Q: The target is a GAF domain-containing protein from Cyanophyceae, possibly just one domain of it.

Target sequence: MICFDQLIATLMQVMIENAGAETGALVLLEDNQLTVVAQCSGSRQCDLKKLAVADCATIPFSIIHSVEYTQETLALDDAVSESSFSTDPYIQHHQTRSLLCMPILKQNQLIGILYLENNLSTGVFTSDRLQVLKLLMTQAAISLENARSYEHLKD

Starting minibinder, 93 residues: NIREYLEELLEELMEEFLDEDVLEEVKSDDAKDFMREMIDVFEENKDDPEKLLEKFQELGNEHAEKNPIITAILIIIVTAAVYRAYKSLANKQ

In silico complex, binder last:
Amino acid sequence: MICFDQLIATLMQVMIENAGAETGALVLLEDNQLTVVAQCSGSRQCDLKKLAVADCATIPFSIIHSVEYTQETLALDDAVSESSFSTDPYIQHHQTRSLLCMPILKQNQLIGILYLENNLSTGVFTSDRLQVLKLLMTQAAISLENARSYEHLKD
Amino acid sequence: NIREYLEELLEELMEEFLDEDVLEEVKSDDAKDFMREMIDVFEENKDDPEKLLEKFQELGNEHAEKNPIITAILIIIVTAAVYRAYKSLANKQ
Repeated sequence: MICFDQLIATLMQVMIENAGAETGALVLLEDNQLTVVAQCSGSRQCDLKKLAVADCATIPFSIIHSVEYTQETLALDDAVSESSFSTDPYIQHHQTRSLLCMPILKQNQLIGILYLENNLSTGVFTSDRLQVLKLLMTQAAISLENARSYEHLKD
Repeated sequence: NIREYLEELLEELMEEFLDEDVLEEVKSDDAKDFMREMIDVFEENKDDPEKLLEKFQELGNEHAEKNPIITAILIIIVTAAVYRAYKSLANKQ
């Protein structure tokens, strides 16, 4: 018995490992609302409890909101040093270094947002890694939509 | 032999990322056939990565009808393995 949560966990583990991230979160658009569906500290420790983005203390809301609005990938080499986001309470509190936030798009429609973070080093999310992650996310967007539709139709 | 290399990578990635119950599901004949078809598509299209990914999508849609979650998991794993195979090929040349 394999469920949608196992797909989410596998996706996050693969993305964290291939990006060189320390932590990550997956946000999905459900009923026109962004919901955090995974929060992962390392590749094997994912909390799949759902909560609203505004209630989630483990992600920088300003980063999520920016990507929701622009629908463009945002990569910061040293987030606490970026004037546009340095006042975000999460970024100030955690002194966030490298972050990557990517929209998950299907046919130019936003279906979710991926957030990845590494506070051990700056500049972790290089252009070569972004290229790989974009390929993985393109496949993931299609797979997530197909799997989510199947779960809703099952029984 | 790039095919054998990709097959070894797939086994390594599945053991690394998949829980035991998912591992049992991907050992089925249907899942093995799907992975073999994806490897065939890789060999036929390895010189055009954008076309390769389009072919992966087509194949995934054909196989998703009974178990789209397992199909989705396999597509993610195979895509990661293919990327690592491309990196290995570039390093040898």

How does this design sit on the target?

A: Every structure and effect described here comes from computer prediction, not measurement. The binder's helix 5 lies across the target's helices, with I69, A72, I73, I76, T79 and Y83 meeting a largely hydrophobic surface that includes target L7, L11, V14, V132 and L136. Binder helix 1 reaches target Q13, V14 and E17, helix 2 meets target I2, and helix 4 runs beside target Q139, I142 and N146.

Q: Binder Q57 in helix 4 rests against target I142, and R84 in helix 5 grazes target N18. What does Q57W/R84Y do?

A: Predicted affinity is lower, and the starting design stays as the working design. The binder cannot be placed with confidence, so there are no contacts to explain the result or single out either aromatic replacement.

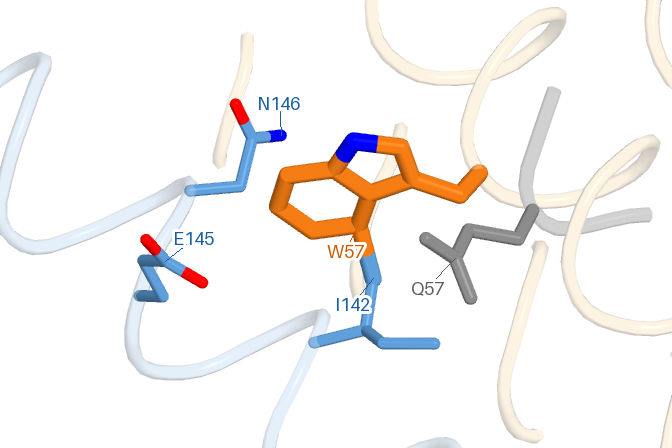
Q57W near target I142, E145 and N146, with the old side chain gray, the new one orange and target residues blue. Each close-up shows one of several predicted models, with close polar atoms joined by dashes; some don't hold up in repeat predictions, and the text doesn't count them.

Q: Binder N61 hydrogen-bonds to target N146, and I73 sits against target L7. What about N61Q/I73D?

A: Predicted affinity is far lower, and both changes are dropped. Again no reliable binding arrangement emerges. Burying aspartate's charge against a leucine is a plausible cause, though the glutamine could contribute.

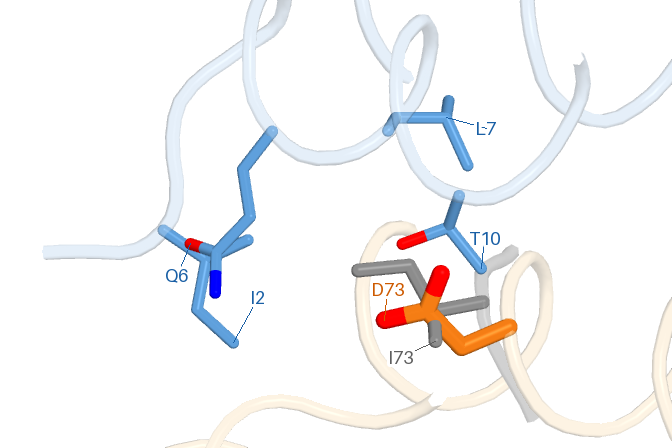
I73D beside target I2, Q6, L7 and T10.

Q: Binder P68, early in helix 5, lies against target Y150. How does P68E fare?

A: It has lower predicted affinity and is set aside. The glutamate touches target Y150 and N146, while binder D21 loses its hydrogen bond to target Q6. Proline's rigid, nonpolar ring may suit both the helix start and the tyrosine better than a flexible, charged side chain.

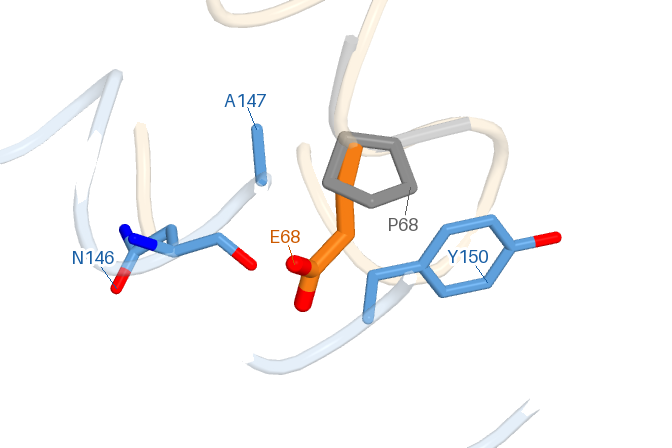
P68E with target N146, A147 and Y150.

Q: Binder F17 covers target Q13, V14 and E17, and Y83 touches target V132. What happens with F17Y/Y83I?

A: Predicted affinity is higher, and this becomes the working design. Binder Y17 keeps the same neighbors, while I83 meets target L135 and L136 as well as V132. A branched hydrocarbon probably nestles into that aliphatic patch better than tyrosine, but the two changes share the credit.

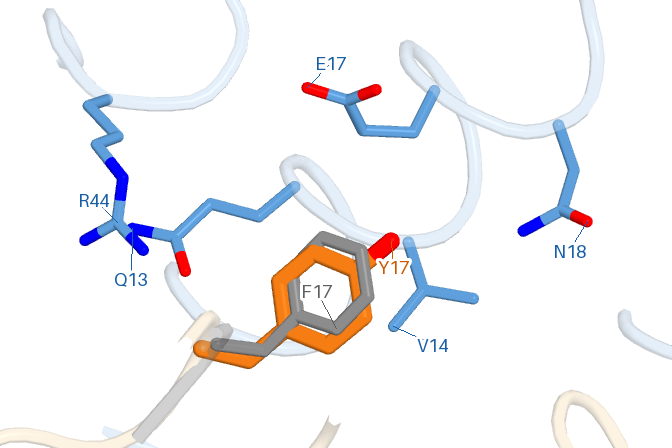
F17Y among target Q13, V14, E17, N18 and R44.

Q: Binder E16 forms a backbone hydrogen bond with target R44 and lies near the like-charged target E17. Binder V22 touches target I2. What does E16S/V22E give?

A: Lower predicted affinity, so neither is kept. S16 has no lasting contact with the target. Binder E22 hydrogen-bonds to target Q6, and E25 to the backbone of target M1 and I2, but binder T79 loses target Q139 and I83 loses L135. The new polar contacts may not make up for those losses.

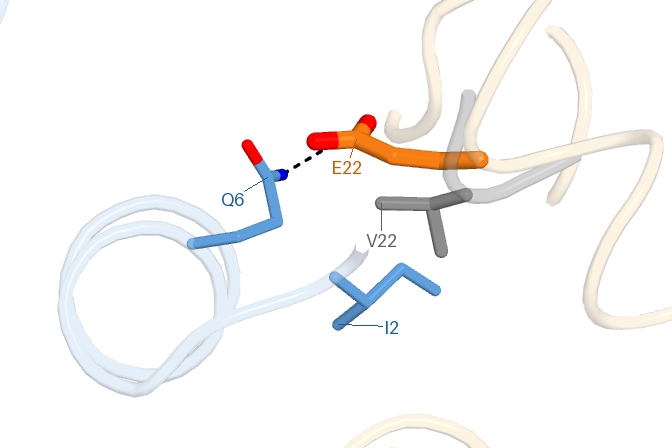
V22E next to target I2 and Q6.

Q: Binder G60 in helix 4 has no regular contact, and A72 in helix 5 sits against target L7 and S143. What about G60F/A72G?

A: The pair gives higher predicted affinity and joins the working design. F60 lies across target I142, S143 and N146, and the backbone of G72 hydrogen-bonds to S143, although binder L53 stops packing against target Q139. The ring likely covers unused surface while glycine lets the helix approach closely, but their separate effects are unknown.

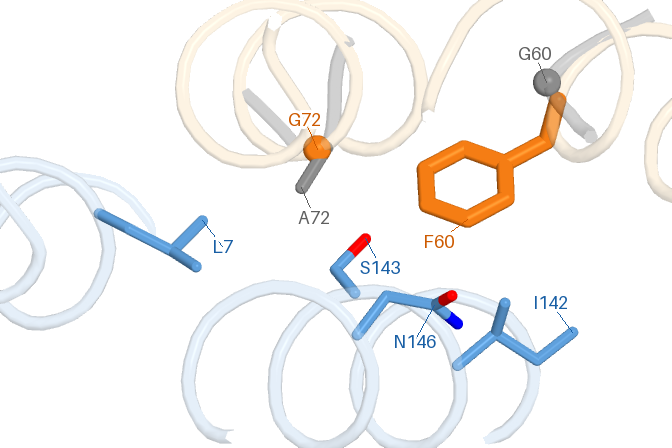
A72G and G60F with target L7, I142, S143 and N146.

Q: Binder I75 leans on target Q139. Does I75L matter?

A: Predicted affinity is higher, and L75 is carried forward. It reaches target I142 as well as Q139. Binder Q57 also gains a hydrogen bond to Q139, and binder I76 meets target S143. Leucine has isoleucine's size but branches farther from the backbone, which seems to fit this spot better.

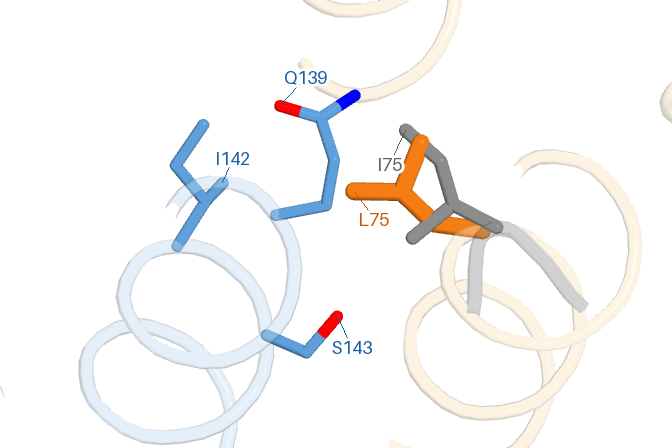
I75L facing target Q139, I142 and S143.

Q: Binder E16 still sits by target E17 and R44, and F56 only brushes target Q139. How does E16Q/F56V compare?

A: Predicted affinity is about the same, so the working design stands. Q16 hydrogen-bonds to target E17 and keeps the backbone bond to R44. V56 meets target I142, and binder F42 reaches target L135 and Q139, but binder Q57 loses its hold on Q139 and I142. Gains and losses may cancel.

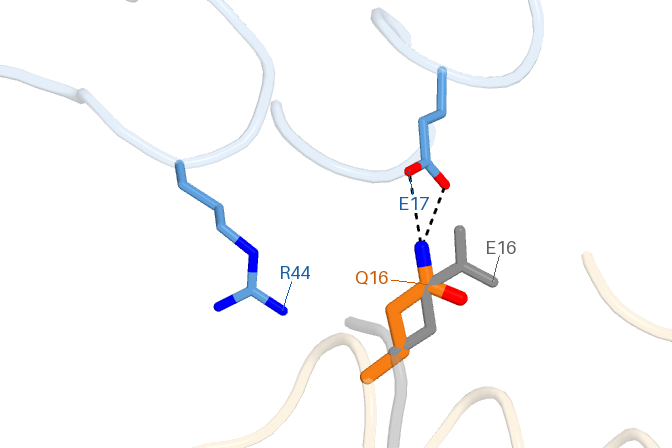
E16Q beside target E17 and R44.

Q: Binder Y5 makes no persistent contact, and A80 just reaches target V14 and L136. What comes of Y5L/A80L?

A: Higher predicted affinity, and both enter the working design. L80 settles against target N18 and L136, and binder R84 gains a hydrogen bond to N18, though some packing at target Q6, T10 and S143 is lost. Leucine probably fills space that alanine leaves empty. L5 stays off the interface, but an indirect contribution cannot be excluded.

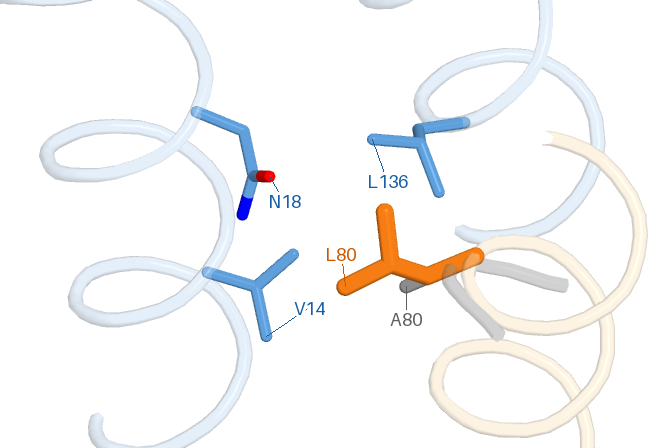
A80L with target V14, N18 and L136.

Q: Binder D21 now only skims target I2 and Q6, while T79 rests on target L136 and Q139. What about D21E/T79S?

A: Predicted affinity hardly moves, and the pair is not adopted. The longer E21 touches target I2 and hydrogen-bonds to Q6 and the backbone of M1. S79, lacking threonine's methyl group, keeps Q139 but loses L136. The effects may offset each other, or both may be small.

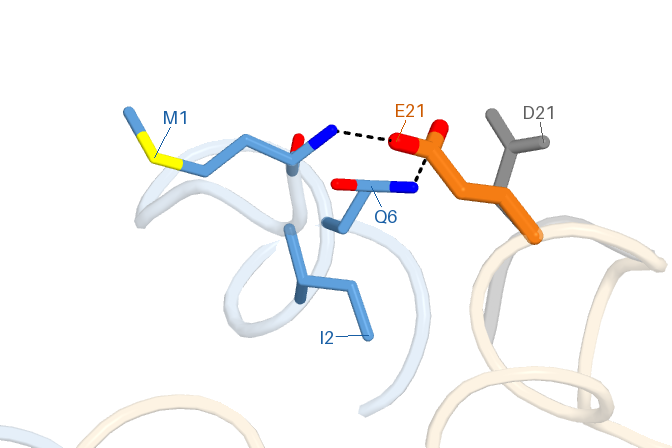
D21E near target M1, I2 and Q6.

Q: Binder E65 in helix 4 has no consistent partner on the target. What does E65D do?

A: It leaves predicted affinity essentially unchanged and is not kept. D65 has no partner either, so shortening this acidic side chain presumably matters little.

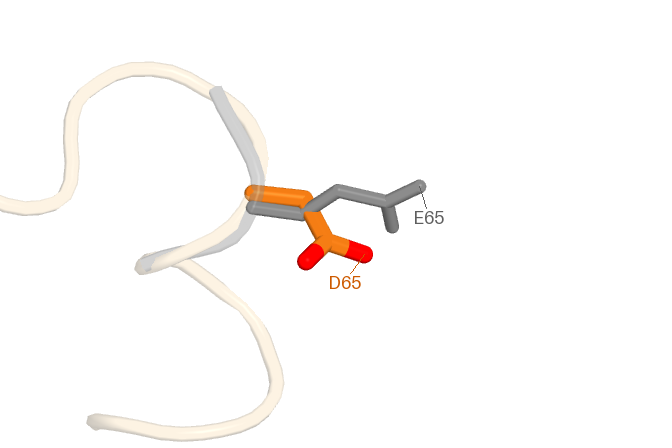
E65D, with no target residue close enough to be drawn.

Q: Binder L80 contacts target N18 and L136, and I83 contacts target V132, L135 and L136. How does L80F/I83V fare?

A: Predicted affinity is lower, so L80 and I83 remain. F80 adds target V14 to its neighbors, but the shorter V83 holds only V132. Losing L135 and L136 there may be the cost, or the ring at 80 may be too bulky.

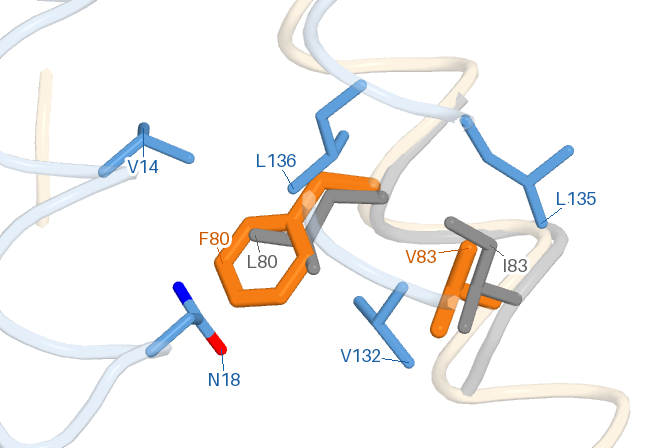
L80F and I83V with target V14, N18, V132, L135 and L136.

Q: Binder D21 has its light contact with target I2 and Q6, and N61 by now has no stable contact. What about D21E/N61E?

A: There is no real difference in predicted affinity, and the working design stays. E21 again bonds to target Q6 and the M1 backbone, and touches M1 and I2, while E61 finds no partner. With T79 intact this time, the extra bonds at the target's N-terminus still seem worth little, perhaps because water competes for them.

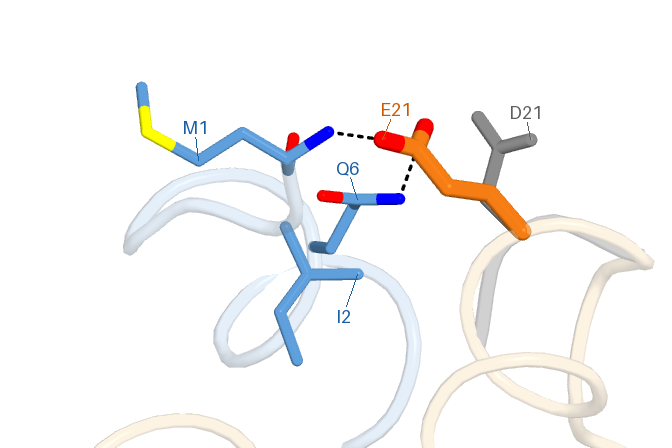
D21E alongside target M1, I2 and Q6.

Q: Binder L75 lies against target Q139 and I142. What happens with L75A?

A: Alanine gives lower predicted affinity, so leucine stays. A75 touches Q139 but not I142, binder I76 loses target A140, and binder E16 loses a backbone bond to target Q13, despite gains around target I2 and Q6. Neither alanine nor isoleucine reaches I142 from here, which suggests that this reach is leucine's advantage.

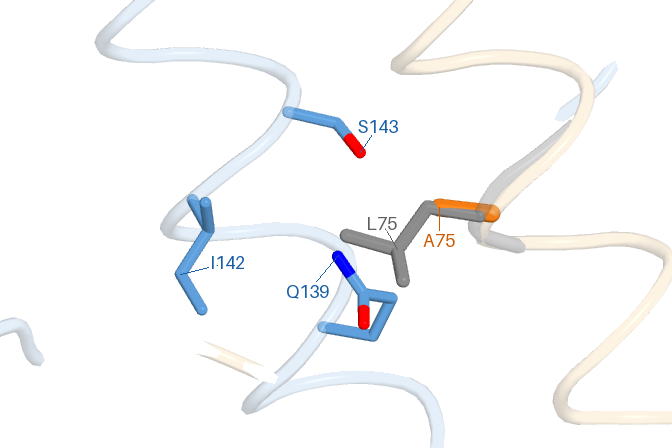
L75A facing target Q139, I142 and S143.

Q: Binder E16 has backbone bonds with target Q13 and R44 and is still near target E17. Binder K87 grazes target V132. What does E16K/K87Q do?

A: Predicted affinity stays about level, and neither change is taken up. K16 keeps the backbone bonds and forms a salt bridge with target E17, while Q87 remains marginal to V132. As with glutamine at 16, removing the like-charge pairing brings no evident gain, possibly because water screens these charges.

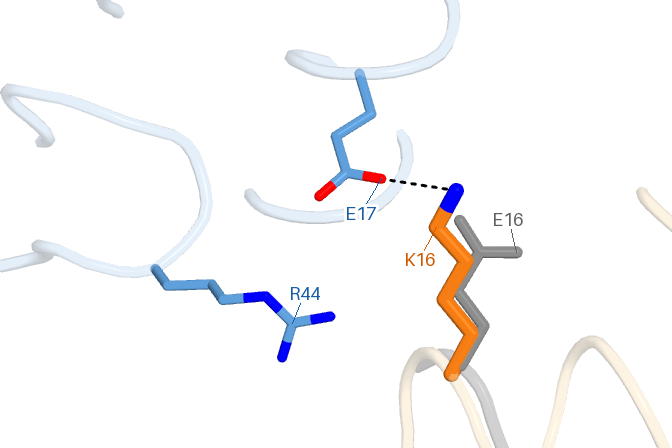
E16K next to target E17 and R44.

Q: Binder Q57 hydrogen-bonds to target Q139 and touches I142, while N61 has no steady partner. How does Q57R/N61E compare?

A: The two are similar in predicted affinity, so the working design is retained. R57 keeps I142 without the bond to Q139, E61 stays unengaged, and binder I70 picks up target I2. That hydrogen bond appears dispensable, at least with another long, flexible side chain at 57.

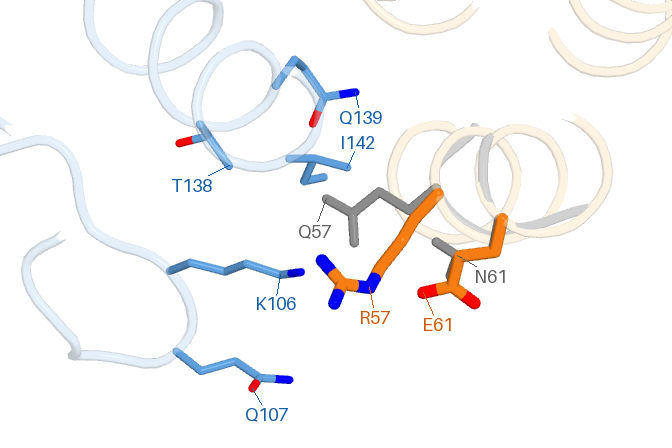
Q57R and N61E with target K106, Q107, T138, Q139 and I142.

Q: Which design is best overall?

A: The one carrying Y5L/F17Y/G60F/A72G/I75L/A80L/Y83I. Its predicted affinity is far higher than the starting design's, and its interface is modelled with confidence.

Final sequence: NIRELLEELLEELMEEYLDEDVLEEVKSDDAKDFMREMIDVFEENKDDPEKLLEKFQELFNEHAEKNPIITGILLIIVTLAVIRAYKSLANKQ

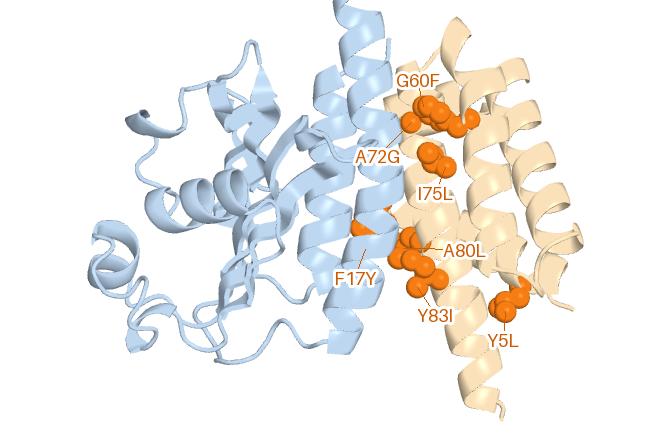
The whole final complex, with the target pale blue, the binder pale orange and side chains that differ from the start as orange spheres.

Q: What does this target want from a binder?

A: The predictions favor a closely fitted, mostly aliphatic face on binder helix 5. I69 meets target I2, C3, F4 and A147, I73 meets L7, and I76 meets L11, V14 and A140. Leucine suits binder position 75, where it spans target Q139 and I142, and is the clearest single gain. The best design also has leucine at 80 against target N18 and L136, isoleucine at 83 against V132, L135 and L136, proline at 68 by Y150, and glycine at 72 beside S143.

Aromatic rings flank that face. Binder F60 covers target I142, S143 and N146, and binder Y17 lies on target V14 while hydrogen-bonding to target E17 and N18. Each arrives with a second change, so its own worth is uncertain.

The predictions argue against glutamate at binder position 68 and alanine at 75. From paired changes, they also caution against a charge at 73, aromatics at 57 and 84 together, serine at 16 with glutamate at 22, and phenylalanine at 80 with valine at 83. Added hydrogen bonds or a salt bridge from binder positions 16 and 21 bring no clear predicted benefit, so well-fitted hydrophobic packing comes first.